# Fitting a nanobody to the helix and loops of a UPF0102 protein

How do you grip a surface where small and hydrophobic side chains sit among arginines? A binder has to bury the nonpolar part without stranding charged groups away from water. That is the problem at this site on UPF0102 protein L615_004000000090, from Actinomycetes.

Target: MTTTAQARKAIGAYGEGRAARHLVELGMTVLERNWRCAEGEVDIVARDGTTLVVCEVKTRTSLVAGTPHEAVTDEKLERLKRLGERWAAEHDVTPDGIRVDLVAVMLRRRGAPTLEHVAGLL

Starting nanobody: QLQLVESGGGLVQAGGSLRLSCTASGSAIIMGWFRQGPGKEREFVAYIIVSVGSTYYADSVKGRFTISRDNAKNTLYLQMNSLKSEDTAVYYCAALITVSGGYQWVWGKGTRVTVSS

Predicted structure:
Amino acid sequence: MTTTAQARKAIGAYGEGRAARHLVELGMTVLERNWRCAEGEVDIVARDGTTLVVCEVKTRTSLVAGTPHEAVTDEKLERLKRLGERWAAEHDVTPDGIRVDLVAVMLRRRGAPTLEHVAGLL
Amino acid sequence: QLQLVESGGGLVQAGGSLRLSCTASGSAIIMGWFRQGPGKEREFVAYIIVSVGSTYYADSVKGRFTISRDNAKNTLYLQMNSLKSEDTAVYYCAALITVSGGYQWVWGKGTRVTVSS
Repeated sequence: MTTTAQARKAIGAYGEGRAARHLVELGMTVLERNWRCAEGEVDIVARDGTTLVVCEVKTRTSLVAGTPHEAVTDEKLERLKRLGERWAAEHDVTPDGIRVDLVAVMLRRRGAPTLEHVAGLL
Repeated sequence: QLQLVESGGGLVQAGGSLRLSCTASGSAIIMGWFRQGPGKEREFVAYIIVSVGSTYYADSVKGRFTISRDNAKNTLYLQMNSLKSEDTAVYYCAALITVSGGYQWVWGKGTRVTVSS
């Protein structure tokens, strides 16, 4: 693996750690990280009360004008919701609902990174 | 500019131990170690995420090497135990920093580790 690919993996791991901390600070419980099954991957599975939250994490190094987070397609959102349903079924959990959230972690040249949390994308 | 100064390399017999140190002149979000053996490409050894302390290792060193950091001294360590001849390499301290439009590794000059049979 190239040093560039290792940098990308390290940045992703950093962003996921920051996102997980953020969800816990909001009062959620992180149930799973980097969960994988035959149908795909989920960055974070969390519980917010009786709601199961599937959280996608995007880590960036620059601001995109007019869009503080990269667009997530309707197809991706639907897949994430299905993965949440699959996770719940595999763990014998019956949540009152399944929600898909996005956390964008923005790295800055100076200062702490900023987070933008968009709840209930689906 | 961020500068990285490694120390602690040397000659050691197989099965032995060595601790590498790296003092940084500034902050980075991720710090780690890479190595380059004779005739090989530079390869990942370990890194630590500075803000949370999470550590990651290459499979070839897992269980034998431990990365750690002293925040007060801004110093990164690599404790290398149960050394093998294949661990012979120049070891580079690395820091991942953000730059305009991206990120990049900043490298130290390296410290040589030779593991003899």

All structures and outcomes here come from computational prediction of the interface, not from measurement. Numbering is sequential along each chain and follows no antibody scheme. Mutations are in the binder, and the residues they contact are the target's. Each variant is compared with its parent, the best design so far, and its mutations carry forward only if it improves on that parent.

## 1. p.Gly101Ser

Gly101 only grazes target Thr61. With serine, the interaction is predicted to suffer. No reliable pose emerges, but the loop may need glycine's backbone freedom.

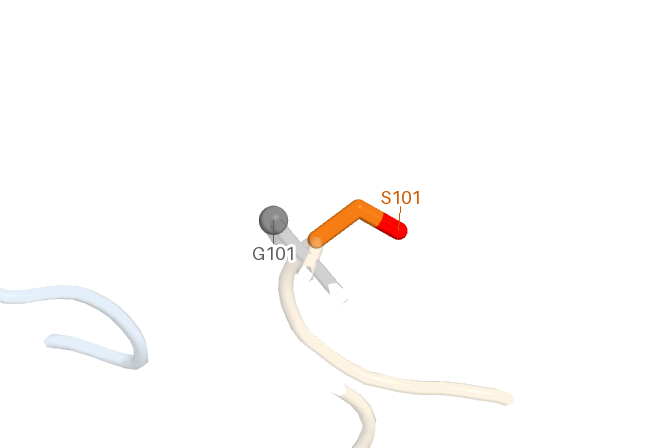
p.Gly101Ser on the parent's pose, with the old side chain gray, the new one orange and no target residue (blue elsewhere) near enough to draw. These views use one predicted model apiece and draw its polar contacts as dashes; some don't hold up in repeat predictions, and the text doesn't count them.

## 2. p.Thr98Trp, p.Ser100Trp, p.Gly102Gln

Thr98 rests on target Leu107 and hydrogen-bonds to the Arg108 backbone, while Ser100 skims Arg109 and Gly102 skims Thr61. In silico, affinity declines relative to the parent. The binding mode is unresolved, though two indoles could crowd the target's loops.

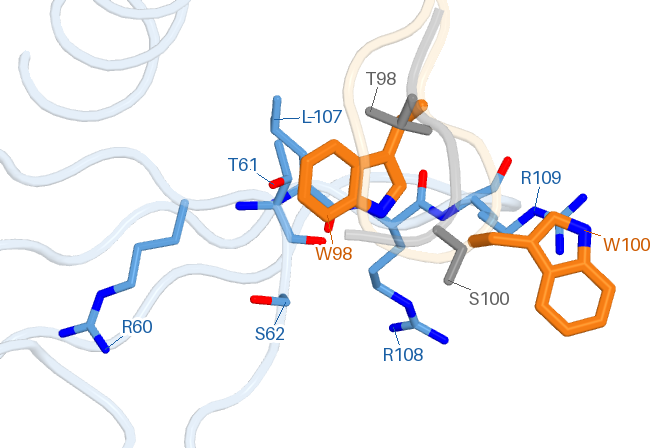
p.Thr98Trp and p.Ser100Trp on the parent's pose, near target Thr61, Leu107, Arg108 and Arg109.

## 3. p.Tyr103Leu

Tyr103 lies against target Ala7, Arg8, Ile11 and Thr61, bridging helix and loop. The predicted effect of leucine on binding is detrimental. Its contacts are uncertain, but in this parent the smaller side chain probably cannot replace the ring's broad surface.

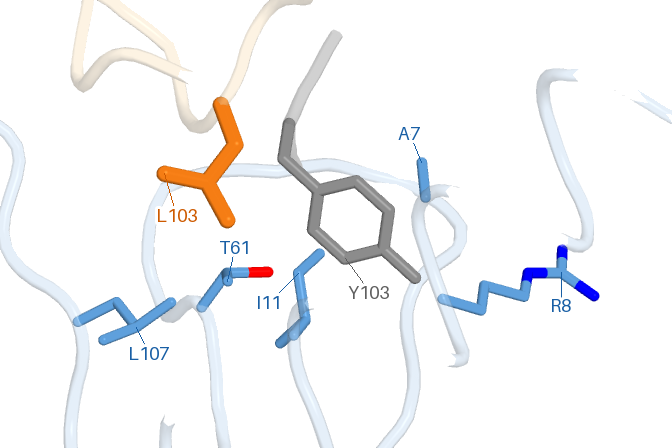
p.Tyr103Leu beside target Ala7, Arg8, Ile11 and Thr61.

## 4. p.Ile49Arg, p.Tyr103Gly, p.Trp105Tyr

Ile49 touches target Ala13 and Tyr14, and Tyr103 bridges helix and loop. Trp105 covers Thr3 and Ala7 and hydrogen-bonds to the Thr3 backbone. Affinity is estimated to be far lower than the parent's. No dependable pose remains, plausibly because several nonpolar contacts are disturbed at once.

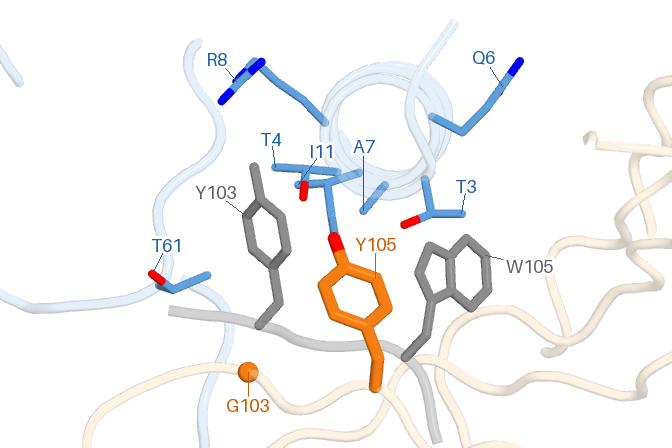
p.Trp105Tyr and p.Tyr103Gly on the parent's pose, near target Thr3, Ala7, Arg8 and Ile11.

## 5. p.Tyr47Asp, p.Tyr103Met

Tyr47 sits on target Ala10, and Tyr103 on Ala7, Arg8, Ile11 and Thr61. With these mutations, the complex is expected to be much less stable. Its geometry is unclear, but losing both rings and placing a carboxylate by an alanine could each be costly.

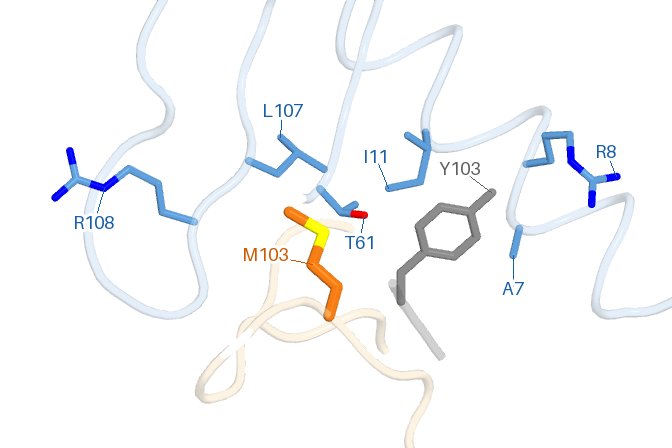
p.Tyr103Met on the parent's pose, near target Ala7, Arg8, Ile11 and Thr61.

## 6. p.Gly102Asn, p.Trp105Leu

Gly102 hardly reaches target Thr61, whereas Trp105 engages Thr3 and Ala7. The modelled interaction suffers. No clear pose shows why, although leucine lacks the indole's hydrogen-bond donor and asparagine may constrain the loop.

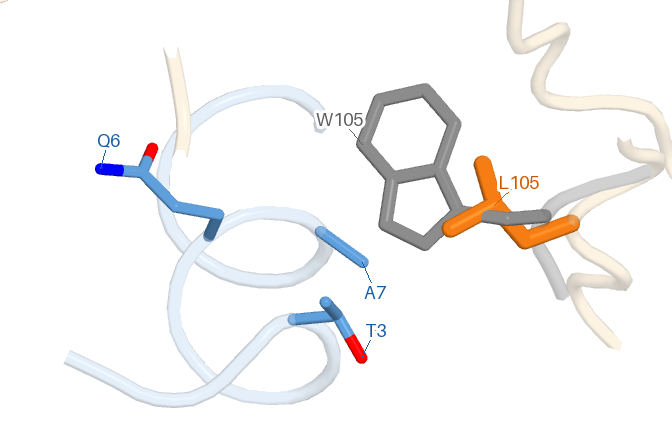
p.Trp105Leu on the parent's pose, near target Thr3, Gln6 and Ala7.

## 7. p.Ile30Leu, p.Ile49Pro

Ile30 contacts target Ala10, and Ile49 contacts Ala13 and Tyr14. Computed affinity falls sharply relative to the parent. The binder cannot be placed reliably, so perhaps reshaping both positions spoils this parent's fit to the helix.

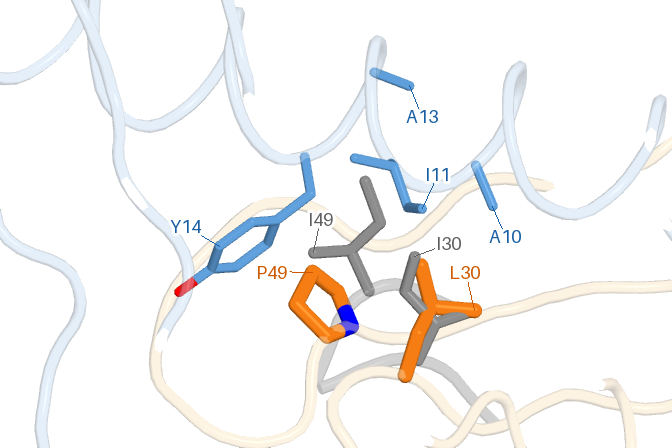
p.Ile30Leu and p.Ile49Pro beside target Ala10, Ile11, Ala13 and Tyr14.

## 8. p.Ser51Tyr, p.Tyr56Leu

Ser51 brushes target Tyr14, Arg18 and Arg21, and Tyr56 leans on Ala13. The computed effect on binding is unfavorable. Without a trustworthy pose, crowding at one position and lost surface at the other both remain possible.

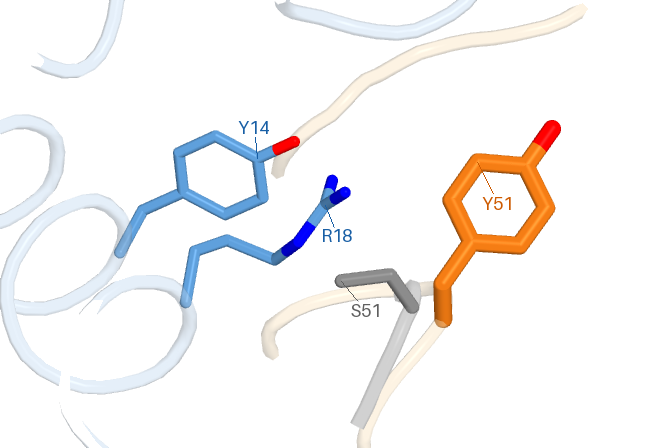
p.Ser51Tyr on the parent's pose, near target Tyr14 and Arg18.

## 9. p.Ser51Leu, p.Gly101Asp, p.Tyr103Val

Ser51 lightly touches target Tyr14, Arg18 and Arg21, Gly101 grazes Thr61, and Tyr103 spans helix and loop. Estimated affinity is lower than the parent's. The new contacts are undetermined, but variants 1 and 3 suggest that replacing either Gly101 or Tyr103 could contribute.

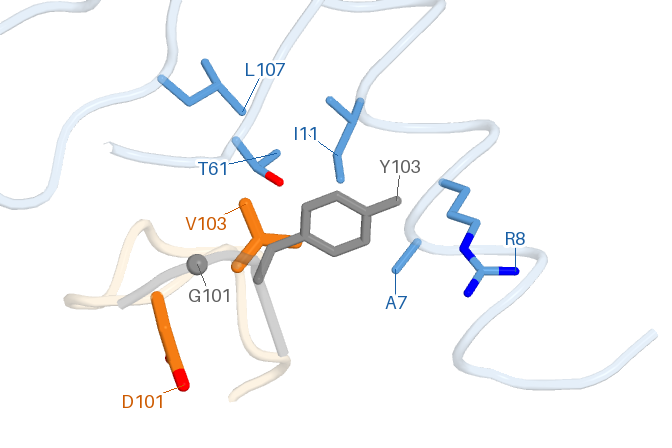
p.Tyr103Val and p.Gly101Asp with target Ala7, Arg8, Ile11 and Thr61.

## 10. p.Ile30Leu, p.Tyr103Leu, p.Trp105His

Ile30 meets target Ala10; Tyr103 meets Ala7, Arg8, Ile11 and Thr61; Trp105 holds Thr3 and Ala7. With all three mutations, the complex is predicted to be more stable, and this becomes the parent.

The pose shifts. Leu30 now contacts Ala7 and Ile11, Leu103 keeps Arg8, and His105 touches Thr3 without the hydrogen bond. Binder Ile29 gains Thr61 and Arg109, Tyr47 trades Ala10 for Gln6, and Ile49 and Tyr56 leave target Ala13. Since p.Tyr103Leu alone is unfavorable, the benefit probably comes from the combination reseating the binder.

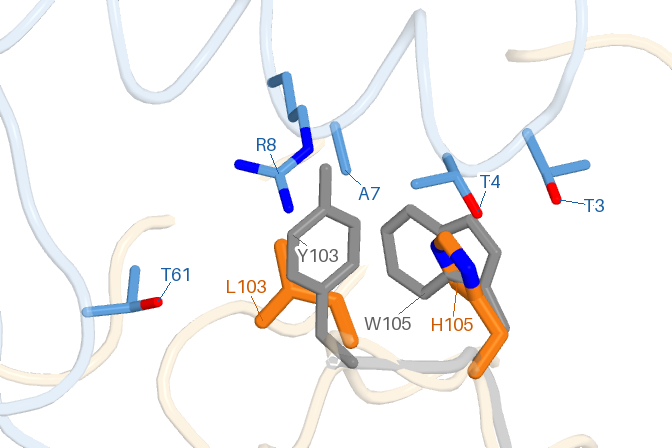
p.Tyr103Leu and p.Trp105His near target Thr3, Ala7 and Arg8, with the old binder laid onto the new pose.

## 11. p.Ile49Leu, p.Ser54Val, p.His105Trp

Ile49 now lies against target Tyr14 and Leu107, Ser54 skims Tyr14, and His105 touches Thr3. The interaction is predicted to suffer badly. No convincing pose results; the shifted interface may be sensitive to branching at binder position 49 or bulk at 105.

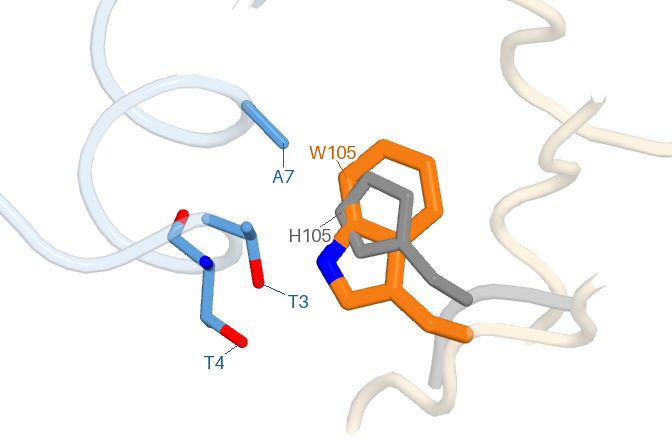
p.His105Trp beside target Thr3, Thr4 and Ala7.

## 12. p.Ile29Asp, p.Tyr47Val, p.Tyr56Ile

Ile29 nestles among target Thr61, Leu107 and Arg109, Tyr47 covers Gln6 and Ala7, and Tyr56 meets Ala10. In silico, affinity drops far below the parent's. The pose is uncertain. Burying aspartate beside Leu107 may cost more than nearby Arg109 repays, and the shorter replacements for tyrosine may miss the helix.

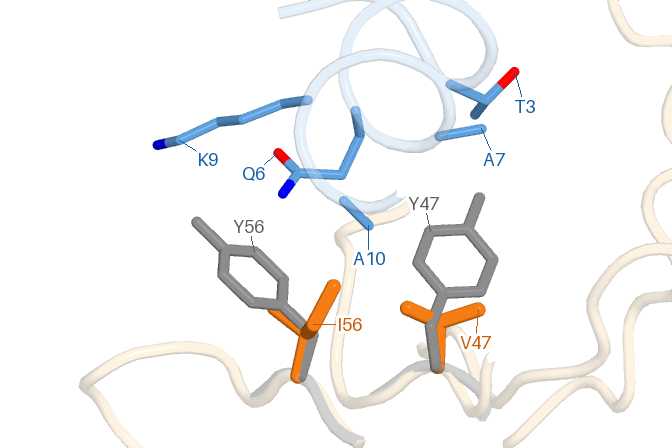
p.Tyr56Ile and p.Tyr47Val on the parent's pose, near target Gln6, Ala7, Lys9 and Ala10.

## 13. p.Ser54Val, p.Thr98Asp, p.His105Trp

Ser54 grazes target Tyr14, Thr98 rests on Thr61, and His105 on Thr3. The predicted effect on binding is detrimental.

Yet Val54 presses against Tyr14, Asp98 makes a salt bridge and a backbone hydrogen bond with Arg109, and Trp105 recovers Ala7 and the Thr3 hydrogen bond. Binder Ser27 and Ile97 also reach Arg109, and Tyr47 regains Ala10. These added contacts do not explain the decline.

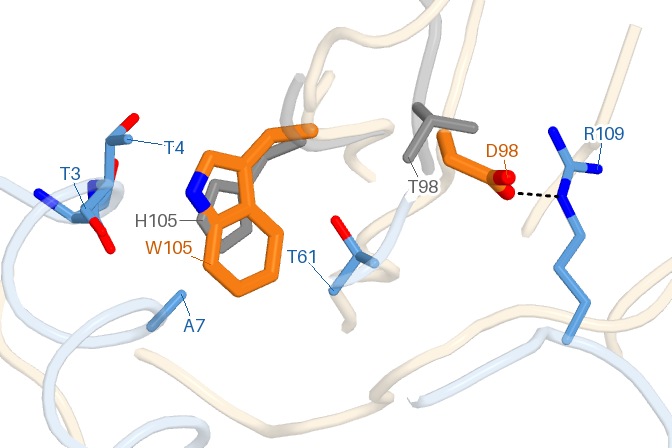
p.His105Trp and p.Thr98Asp with target Thr3, Ala7, Thr61 and Arg109.

## 14. p.Ala28Gly, p.Gly102Arg

Ala28 just reaches target Arg109, and Gly102 has no consistent partner. Affinity is estimated to be higher than the parent's, so both mutations carry forward.

Gly28 still only skims Arg109, and Arg102 finds no lasting contact. Binder Tyr47 gains Ala10 while Thr98 loses Thr61. The contacts offer no direct explanation, though loop conformation may be involved.

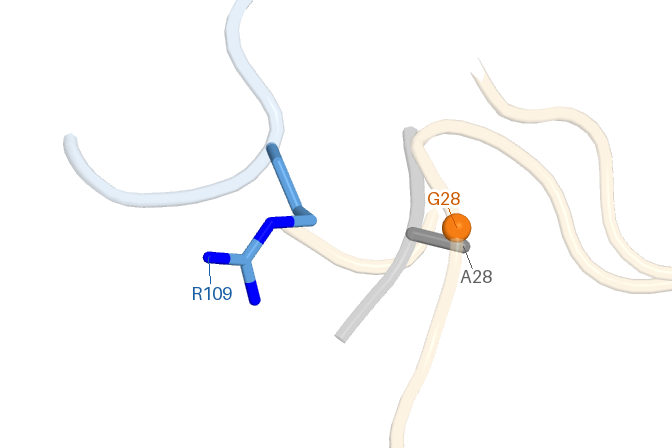
p.Ala28Gly beside target Arg109.

## 15. p.Val52Tyr, p.Thr98Asp

Val52 touches target Tyr14 and Pro113, while Thr98 now lacks a regular contact. With these mutations, the complex is expected to be less stable.

Tyr52 keeps both partners, adds Leu107 and Ala112, and hydrogen-bonds to the Arg108 and Gly111 backbones. Asp98 merely brushes Thr61 and Ser62. Binder Ser27 and Ser51 gain hydrogen bonds to Arg109, but Ile29 loses Arg109 and Ile49 loses Leu107. The larger ring may win its contacts by displacing useful packing.

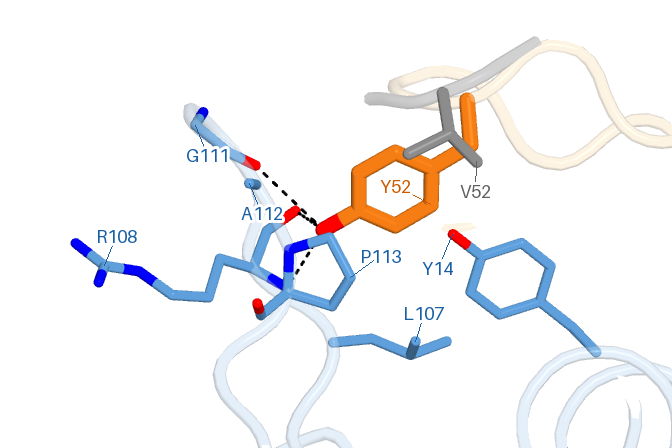
p.Val52Tyr among target Tyr14, Leu107, Arg108, Gly111, Ala112 and Pro113.

## 16. p.Ile49Pro, p.Thr98Asp, p.Gln104Thr

Ile49 contacts target Tyr14 and Leu107; neither Thr98 nor Gln104 has a persistent partner. The modelled interaction benefits, making this the parent.

Pro49 retains Tyr14, Asp98 touches and hydrogen-bonds to Thr61, and Thr104 stays unengaged. Binder Ile29 gains Ile11 and Tyr14, and Ser27 forms a backbone hydrogen bond with Arg109. Meanwhile Tyr47 releases Gln6, and Val52 releases Tyr14 and Pro113. Compact proline may let Ile29 settle against the helix. Both Pro49 and Asp98 also appear in unfavorable variants, so their value likely depends on the surrounding sequence.

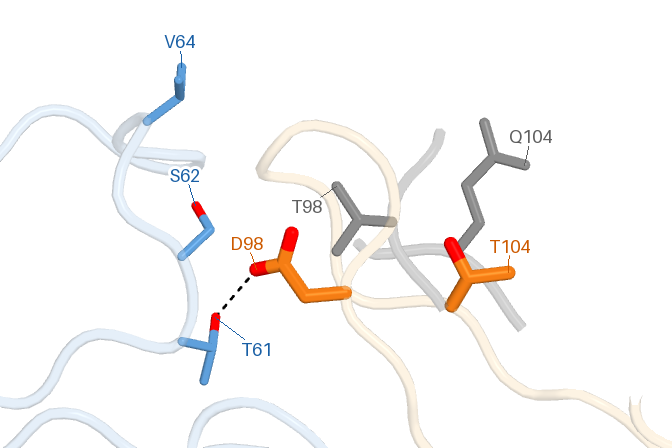
p.Thr98Asp and p.Gln104Thr with target Thr61, Ser62 and Val64.

## 17. p.Ser54Ala

Ser54 makes no sustained target contact in this parent. Computed affinity is about on par with the parent's, and serine stays. Alanine is equally unengaged, suggesting that the hydroxyl contributes little here.

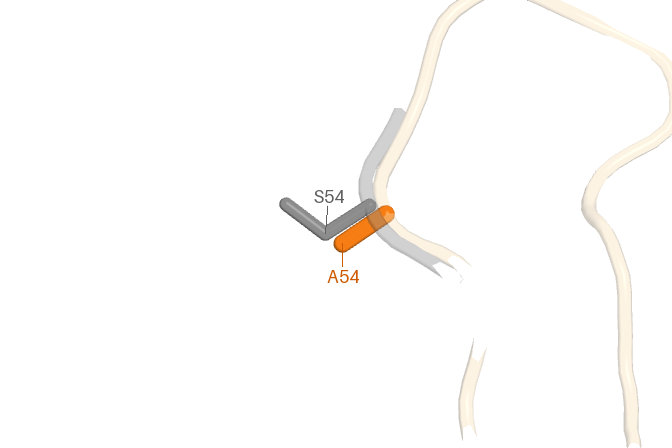
p.Ser54Ala, with no target residue near enough to draw.

## 18. p.Tyr56Met

Tyr56 lies against target Lys9 and Ala10. The predicted effect of methionine on binding is favorable, and it is kept. Met56 contacts only Ala10, so its flexible, unbranched chain may simply fit that small side chain better than a rigid ring does.

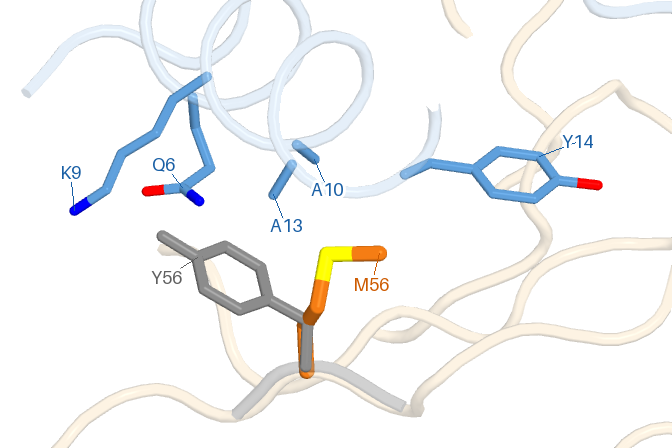
p.Tyr56Met near target Lys9, Ala10, Ala13 and Tyr14.

## What this target wants

Variant 18 is the best design overall, with a confidently modelled interface and predicted binding far better than that of the starting nanobody.

Final nanobody: QLQLVESGGGLVQAGGSLRLSCTASGSGILMGWFRQGPGKEREFVAYIPVSVGSTMYADSVKGRFTISRDNAKNTLYLQMNSLKSEDTAVYYCAALIDVSGRLTHVWGKGTRVTVSS

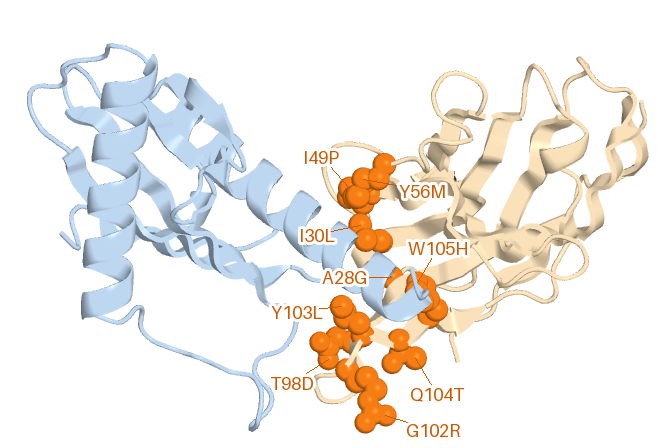
The final complex, with the target pale blue, the binder pale orange and side chains that differ from the start as orange spheres.

The predictions favor moderately sized hydrophobic side chains along the target's N-terminal helix. Binder Leu30, Leu96 and Leu103 converge on target Ile11, while Ile29 links Ile11 and Tyr14 to the loop residues Thr61, Leu107, Arg108 and Arg109. Aromatic Tyr47 and flexible Met56 cover target Ala10, and compact Pro49 meets Tyr14. Binder rings surround the start of the helix, with Phe34, His105 and Trp107 on Thr3 and Phe44 on Gln6.

At the target's loops, the favored design adds hydrogen bonds, from Asp98 to Thr61 and from Ser27 to Arg109, with binder Val50 and Ile97 also lying against that arginine. Among the retained mutations, only Met56 has its benefit isolated, so treat the others as sets.

The predictions disfavor serine in place of Gly101, at least in the starting design. They also disfavor combinations that put charge at binder positions 29, 47 or 49, or large aromatics at 51, 52, 98 or 100. Extra contacts, even a salt bridge, do not guarantee better predicted binding, and a mutation that fares poorly in one setting can deserve another try with different neighbors.